# Shaping a minibinder against an ASCH domain protein

The target is an ASCH domain-containing protein from the Parcubacteria group. Its site is a mostly helical surface of mixed aromatic and polar residues, met by a 76-residue minibinder with two helices.

Target sequence: MNTHTLHLNSSPFNKILDGLKTIESRLNDEKRRGFSVGDQLIFINRENGAEIQSTIIALHHFPSFTNLFFNLPNEKFGGESFEVLLQEINQFYSSEDEKCWGVVGIEFKINSHSI

Starting binder: MTEEELEREAARLERRMAELEVQIKGRLARAPYEAFSPAQAREFDRLVEMFTEAFSRYISVLQRLAEIASGLGPSQ

Predicted complex (target, then binder):
């Protein structure tokens, strides 16, 4: 079991906290290729440092983000429409990067607190 | 490009994306992507590429229309 960290802006971070977002999409770069089902995944709010501890429960691989969003339930990404999801991704990633690495949908479950 | 030309292009791209979406979703209704043969995956990926191209153009057109509406567009 390994532990990984991912930084998020407040909006997607809060959607995880609220239970609206249970899949995070990323390039399947060297860091993400080290992820395994069962690993711990800590989300860090880039703006205030708050943390959410989660467990990776599935990894979904596709050749592009558009392919990923056609194949996975869009509501699990925080409730935005398909068109908004694509527009946001296009601002951060190029088609060359997608072709080089592919993409991964990282499905997770927030860890239950114990007493 | 005029506002009218941009509006017509946006409508054309909407129809193109809708046509491609029908084809893409039709293939996914028959089998999950992971079950596609190599030939089926290539065909599916090509459809998704065509959709992506149309979508990128569409967003560019919408951005131009928004610039015209707000007065932030390029010099006339």
């Amino acid at each position: 079991m390994n532990t990984h960290t991912l930084h998020l802006n407040s909006s997607p971070f809060n959607k995880i906290l609220d239970g609206l977002k249970t899949i995070e999409s990323r390039l399947n770069d060297e860091k993400r290729r080290g992820f395994s089902v069962g690993d711990q995944l800590i989300f860090i709010n880039r703006e205030n440092g708050a943390e959410i501890q989660s467990t990776i429960i599935a990894l979904h691989h596709f050749p592009s983000f558009t392919n990923l969003f056609f194949n996975l339930p869009n509501e699990k990404f925080g409730g935005e429409s398909f068109e908004v999801l694509l527009q946001e991704i296009n601002q951060f990633y190029s088609s060359e990067d997608e072709k080089c690495w592919g993409v991964v949908g990282i499905e997770f479950k927030i860890n239950s607190h114990s007493i | 490009m005029t506002e009218e030309e941009l509006e017509r292009e946006a409508a054309r791209l909407e129809r193109r994306m809708a046509e491609l979406e029908v084809q893409i979703k039709g293939r996914l209704a028959r089998a999950p992507y992971e079950a596609f043969s190599p030939a089926q995956a290539r065909e599916f990926d090509r459809l998704v590429e065509m959709f992506t191209e149309a979508f990128s153009r569409y967003i560019s057109v919408l951005q131009r229309l928004a610039e015209i509406a707000s007065g932030l567009g390029p010099s006339q």

Binder helix 1 lies against target F70 and N71, the following loop reaches target F62 and P63, and helix 2 runs from target N67 across to E83, L86 and Q87. All structures and effects here come from a model's prediction and rating of the interface, not from measurement. Each mutant is made from the incumbent, the best design so far.

## Y to F at position 33, E to D at 34, F to L at 51

Binder Y33 rests on target F62, P63, N67 and N71, its neighbor E34 grazes target F62, and binder F51 meets target F70 and F82. What does trimming all three do?

Predicted affinity falls sharply, and the mutant cannot be placed reliably. Even conservative mutations remove something: here a hydroxyl, a methylene and an aromatic ring, whose costs cannot be separated.

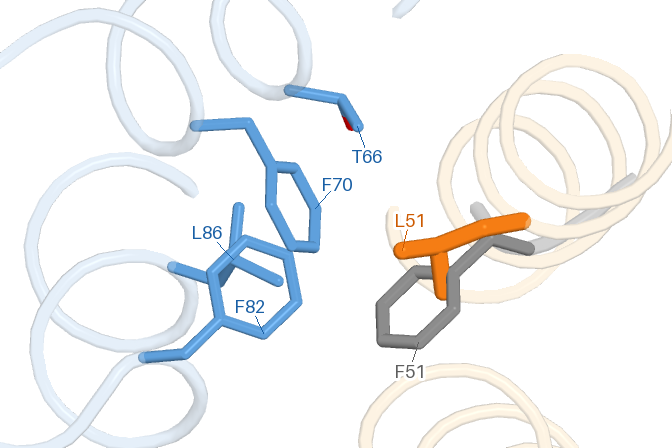
F to L at position 51 beside target T66, F70, F82 and L86, with the old side chain gray, the new orange and target residues blue. Here and below, any dashes link polar atoms that lie close in one sampled model; the text follows the consensus of the predictions, so the two can differ.

## D to N at position 45, F to R at 55

On helix 2, binder D45 hydrogen-bonds to target N67, while binder F55 covers target E83, L86 and Q87. How does a more positive helix fare?

It comes out ahead in the prediction and becomes the incumbent. N45 keeps the hydrogen bond, and R55 forms a salt bridge with target E83 while still touching L86. Binder Y33 loses target N67, and binder T52 its hydrogen bond to target T66. Arginine's charged tip and long hydrocarbon stem plausibly suit this mixed patch, though either mutation could carry the gain.

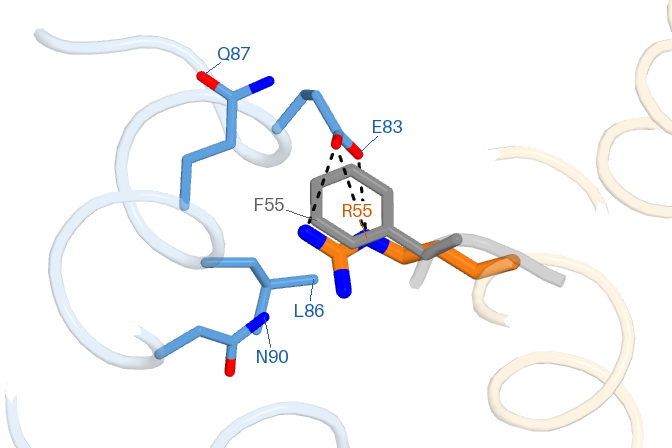
F to R at position 55, with target E83, L86, Q87 and N90.

## I to T at position 24, Y to R at 33

Binder I24, on helix 1, leans on target F70, and loop residue Y33 now touches target F62 and N71. Can more polar residues serve here?

The calculation strongly disfavors them and offers no trustworthy pose. Threonine may cover the target's ring poorly, or the loop may need its own ring.

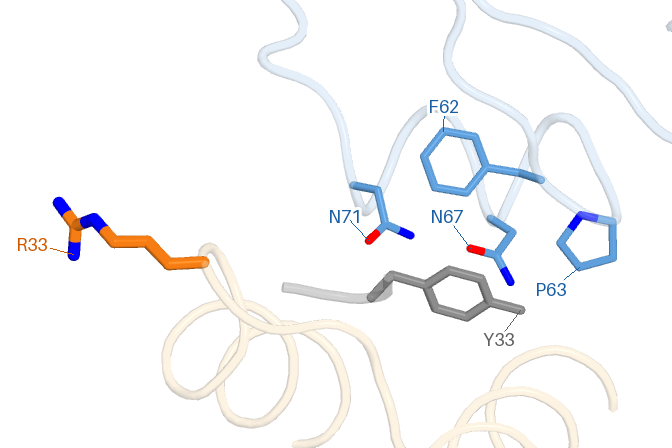
Y to R at position 33, laid onto the earlier design's pose, with target F62, P63, N67 and N71.

## L to I at position 28, V to I at 48

Binder L28 contacts target F70 and N71, and binder V48 sits against target T66 and N67. What happens with isoleucine at both?

Predicted affinity decreases, so the incumbent stays. Both residues keep their partners, and I48 also reaches target F70. The contacts do not explain the loss, although altered branching or added bulk might strain the fit.

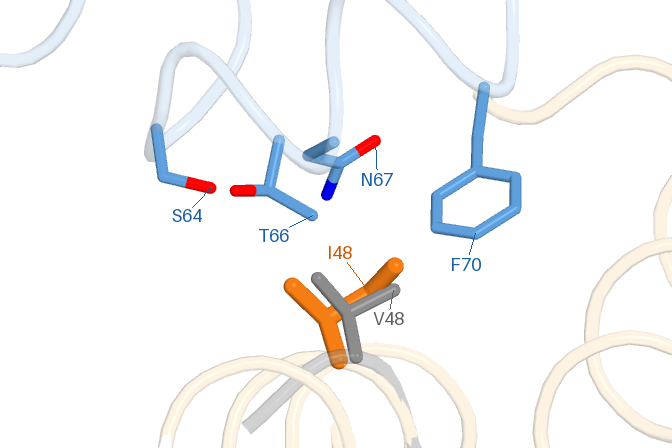
V to I at position 48, with target S64, T66, N67 and F70.

## I to V at position 24, F to I at 51

Binder I24 and F51 share target F70, and F51 also meets target T66 and F82. Will smaller hydrophobic residues do the same job?

The mutant comes out far behind in the prediction, its placement uncertain. Reach and shape probably matter around target F70, beyond hydrophobicity alone.

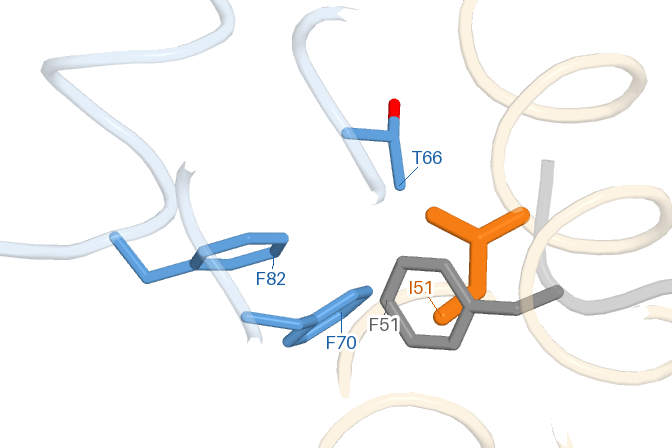
F to I at position 51, with target T66, F70 and F82.

## I to L at position 24, F to T at 44, V to N at 48

Binder I24 touches target F70, binder F44 brushes target N67 and N71, and binder V48 lies on target T66 and N67. What comes of reshaping the first and making the others polar?

Predicted affinity falls steeply, with no dependable complex to inspect. Buried polar groups must repay their lost water with well-aligned hydrogen bonds, which these may not manage. The leucine could also contribute.

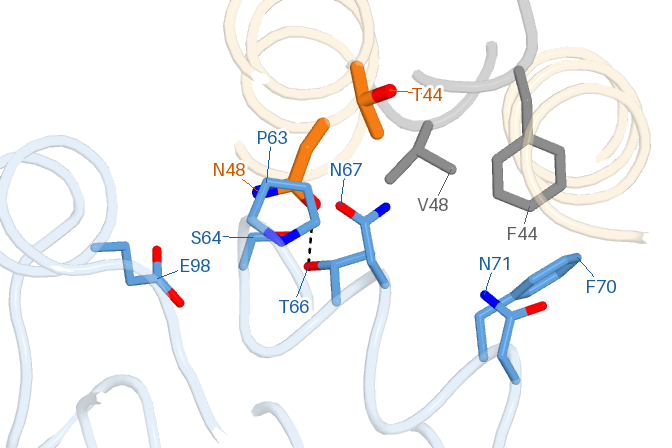
V to N at position 48 and F to T at 44, near target T66, N67, F70 and N71.

## F to M at position 51, R to V at 55

Binder F51 nestles among target T66, F70 and F82, while binder R55 pairs with target E83 and touches L86. How do flexible methionine and compact valine compare?

They are predicted to diminish binding greatly, and the binder's position becomes unclear. Methionine lacks the flat ring, and valine both charge and reach, so either could be responsible.

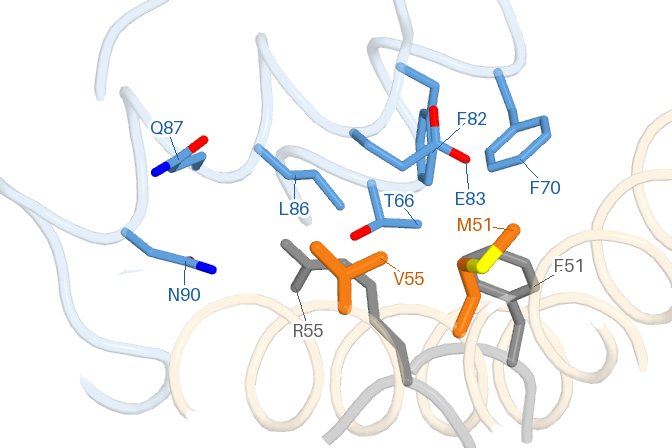
F to M at position 51 and R to V at 55, near target F70, F82, E83 and L86.

## L to T at position 28, Y to Q at 33, F to S at 44

Binder L28, Y33 and, faintly, F44 gather around target N71, also reaching target F70, F62 and N67 respectively. Does this asparagine-rich patch welcome polar partners?

This set is heavily disfavored by the calculation, which finds no convincing arrangement. Lost cover over the target's phenylalanines is a reasonable guess.

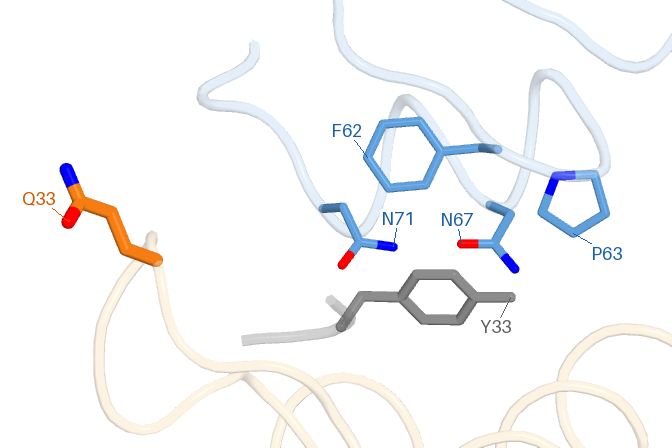
Y to Q at position 33, laid onto the earlier design's pose, with target F62, P63, N67 and N71.

## E to W at position 21, F to R at 51

Binder E21, on helix 1, only skims target F70, whereas binder F51 presses on target T66, F70 and F82. What if the first gains an aromatic side chain and the second a charge?

Predicted affinity decreases drastically, leaving the pose in doubt. Burying arginine in a largely nonpolar patch is probably costly, and tryptophan's own effect is unknown.

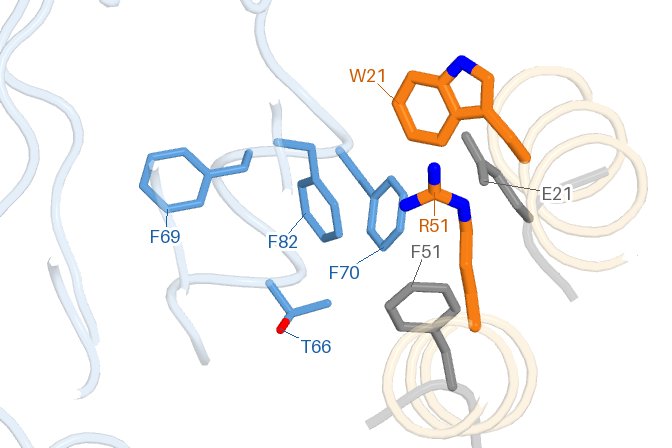
F to R at position 51 and E to W at 21, with target T66, F69, F70 and F82.

## T to A at position 52, R to F at 55, S to R at 56

Binder T52 now hardly reaches target T66, binder R55 holds target E83 and L86, and binder S56 has no steady partner. What follows when the salt bridge goes and these neighbors change too?

Predicted affinity rises, and all three mutations enter the incumbent. A52 settles against target T66, F55 covers target E83, L86 and Q87, and R56 grazes target N90 and S95. Binder Y33 regains target N67, binder V48 gains target F70, and binder F51 leaves target T66. Small alanine may let the helix seat better, but no mutation is isolated. The salt bridge is evidently dispensable here.

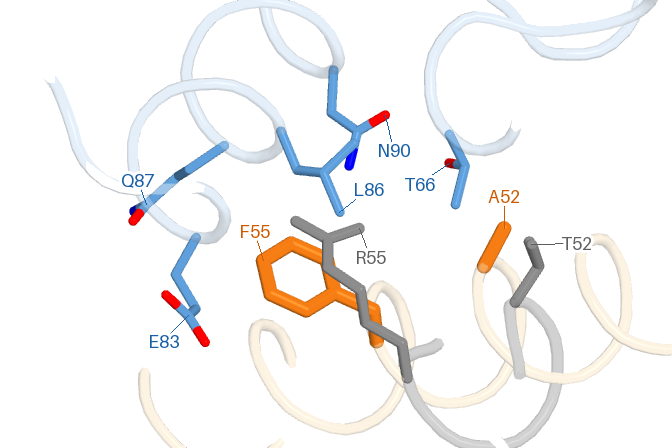
R to F at position 55 and T to A at 52, with target T66, E83, L86, Q87 and N90.

## F to W at position 44, N to F at 45

Binder F44 lightly touches target N67 and N71, and binder N45 hydrogen-bonds to target N67. Is there room for more aromatic bulk?

The mutant comes out far behind in the prediction, without a credible docking. Phenylalanine's side chain cannot make that hydrogen bond, and either new ring may crowd the target.

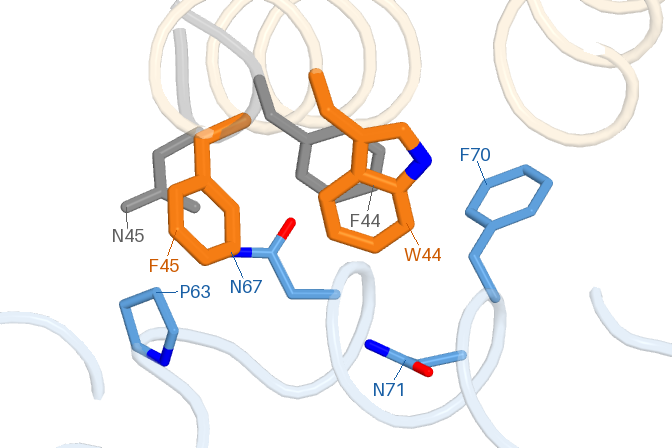
F to W at position 44 and N to F at 45, with target P63, N67, F70 and N71.

## I to L at position 24, F to Y at 44

Binder I24 rests on target F70, with binder F44 at the fringe of target N67 and N71. How much do a shifted methyl and an added hydroxyl matter?

They are predicted to diminish binding severely, and no reliable pose emerges. Every mutant altering I24 has fared badly, suggesting that its shape matters, though each carries other mutations.

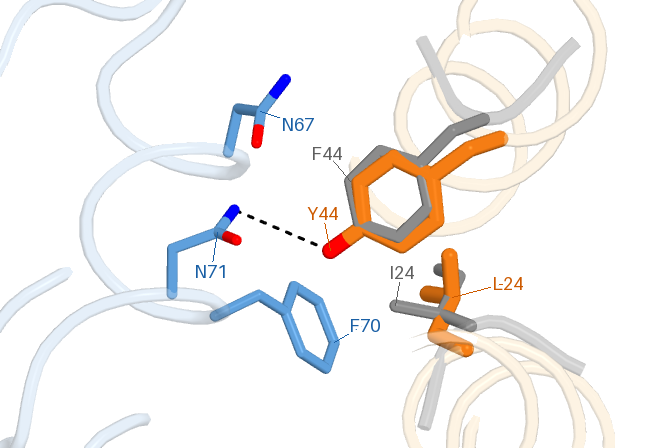
F to Y at position 44 and I to L at 24, with target N67, F70 and N71.

## E to R at position 3

Binder E3, near the start of helix 1, makes no steady target contact. Does reversing a distant charge register?

The mutation is predicted to boost binding and joins the incumbent. R3 has no steady target partner either, though binder F44 now rests on target N67. The contacts leave the cause unclear, and long-range electrostatics is only a possibility.

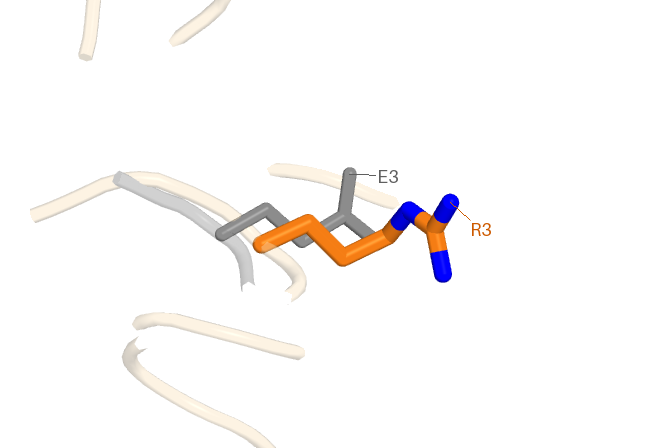
E to R at position 3, with no target residue close enough to draw.

## F to Q at position 44, E to N at 49

Binder F44 lies against target N67, while binder E49 has no lasting target contact. What do two amides bring to helix 2?

Predicted affinity falls a long way. Neither new residue holds the target, and binder Y33 loses target N67, although binder K25 and I59 pick up target F70 and Q87 respectively. The F44 ring may help brace the loop end of the interface, but position 49 could matter too.

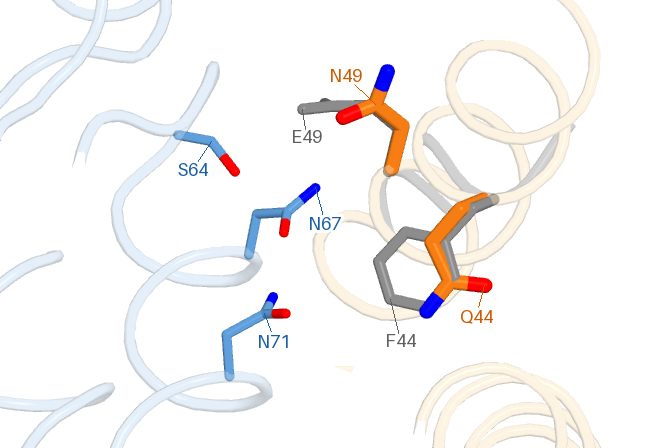
F to Q at position 44 and E to N at 49, with target S64, N67 and N71.

## N to D at position 45, V to A at 61, G to L at 73

Binder N45 hydrogen-bonds to target N67, while binder V61 on helix 2 and G73 in the tail lack steady target contacts. What does changing all three do?

Predicted affinity is essentially unchanged, and the incumbent stays. D45 keeps the hydrogen bond, while binder F44 loses its packing against target N67. Both aspartate and asparagine accept hydrogen bonds, which probably lets either serve.

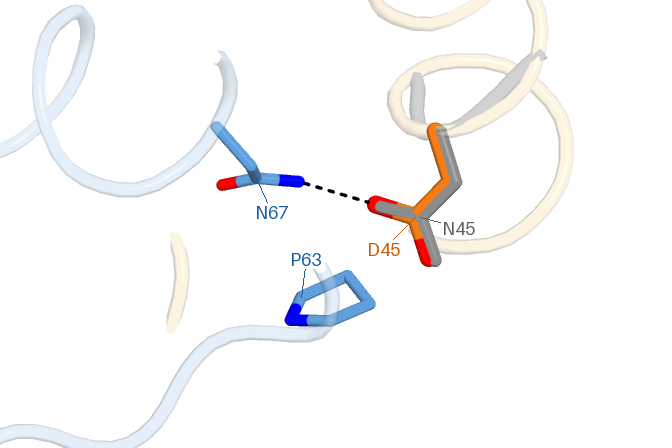
N to D at position 45, with target P63 and N67.

## L to A at position 28, F to S at 55

Binder L28 covers target F70 and N71, and binder F55 spans target E83, L86 and Q87. Can small side chains stand in?

The calculation strongly disfavors this mutant and cannot settle its placement. Stripping packing surface from both ends of the site is the likely cause.

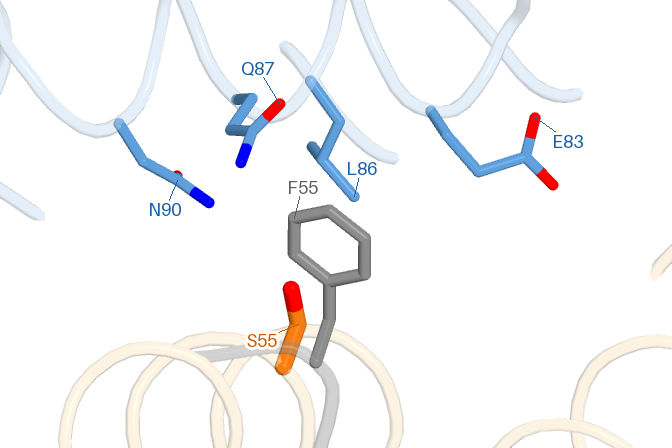
F to S at position 55, with target E83, L86, Q87 and N90.

## What this target wants

The best design comes out far ahead of the start in the prediction, with a confidently modelled interface. It carries E to R at position 3, D to N at 45, T to A at 52 and S to R at 56, with position 55 back at phenylalanine.

Final binder: MTREELEREAARLERRMAELEVQIKGRLARAPYEAFSPAQAREFNRLVEMFAEAFRRYISVLQRLAEIASGLGPSQ

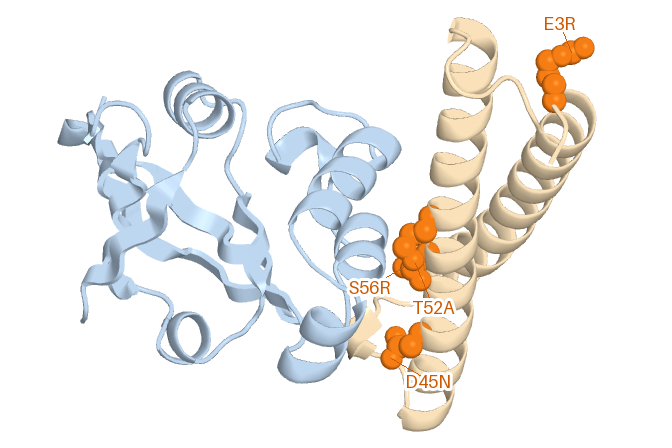
The final complex, target pale blue and binder pale orange, with side chains that differ from the start as orange spheres.

The predictions favor a closely fitted hydrophobic cluster of binder I24, L28, V48 and F51 around target F70, with F51 also reaching target F82. Beside target N67 they favor aromatic binder residues Y33 and F44, and a hydrogen-bonding N or D at 45. Further along helix 2, they favor small A52 against target T66 and a large residue at 55, F or R, over target E83 and L86. Distant binder R3 also helps predicted binding.

They disfavor mutants that shrink or rebranch the cluster, make it or the aromatics more polar, enlarge positions 44 and 45, or shorten 55. Only position 3 is tested alone, so the other preferences are inferred from mutations made together.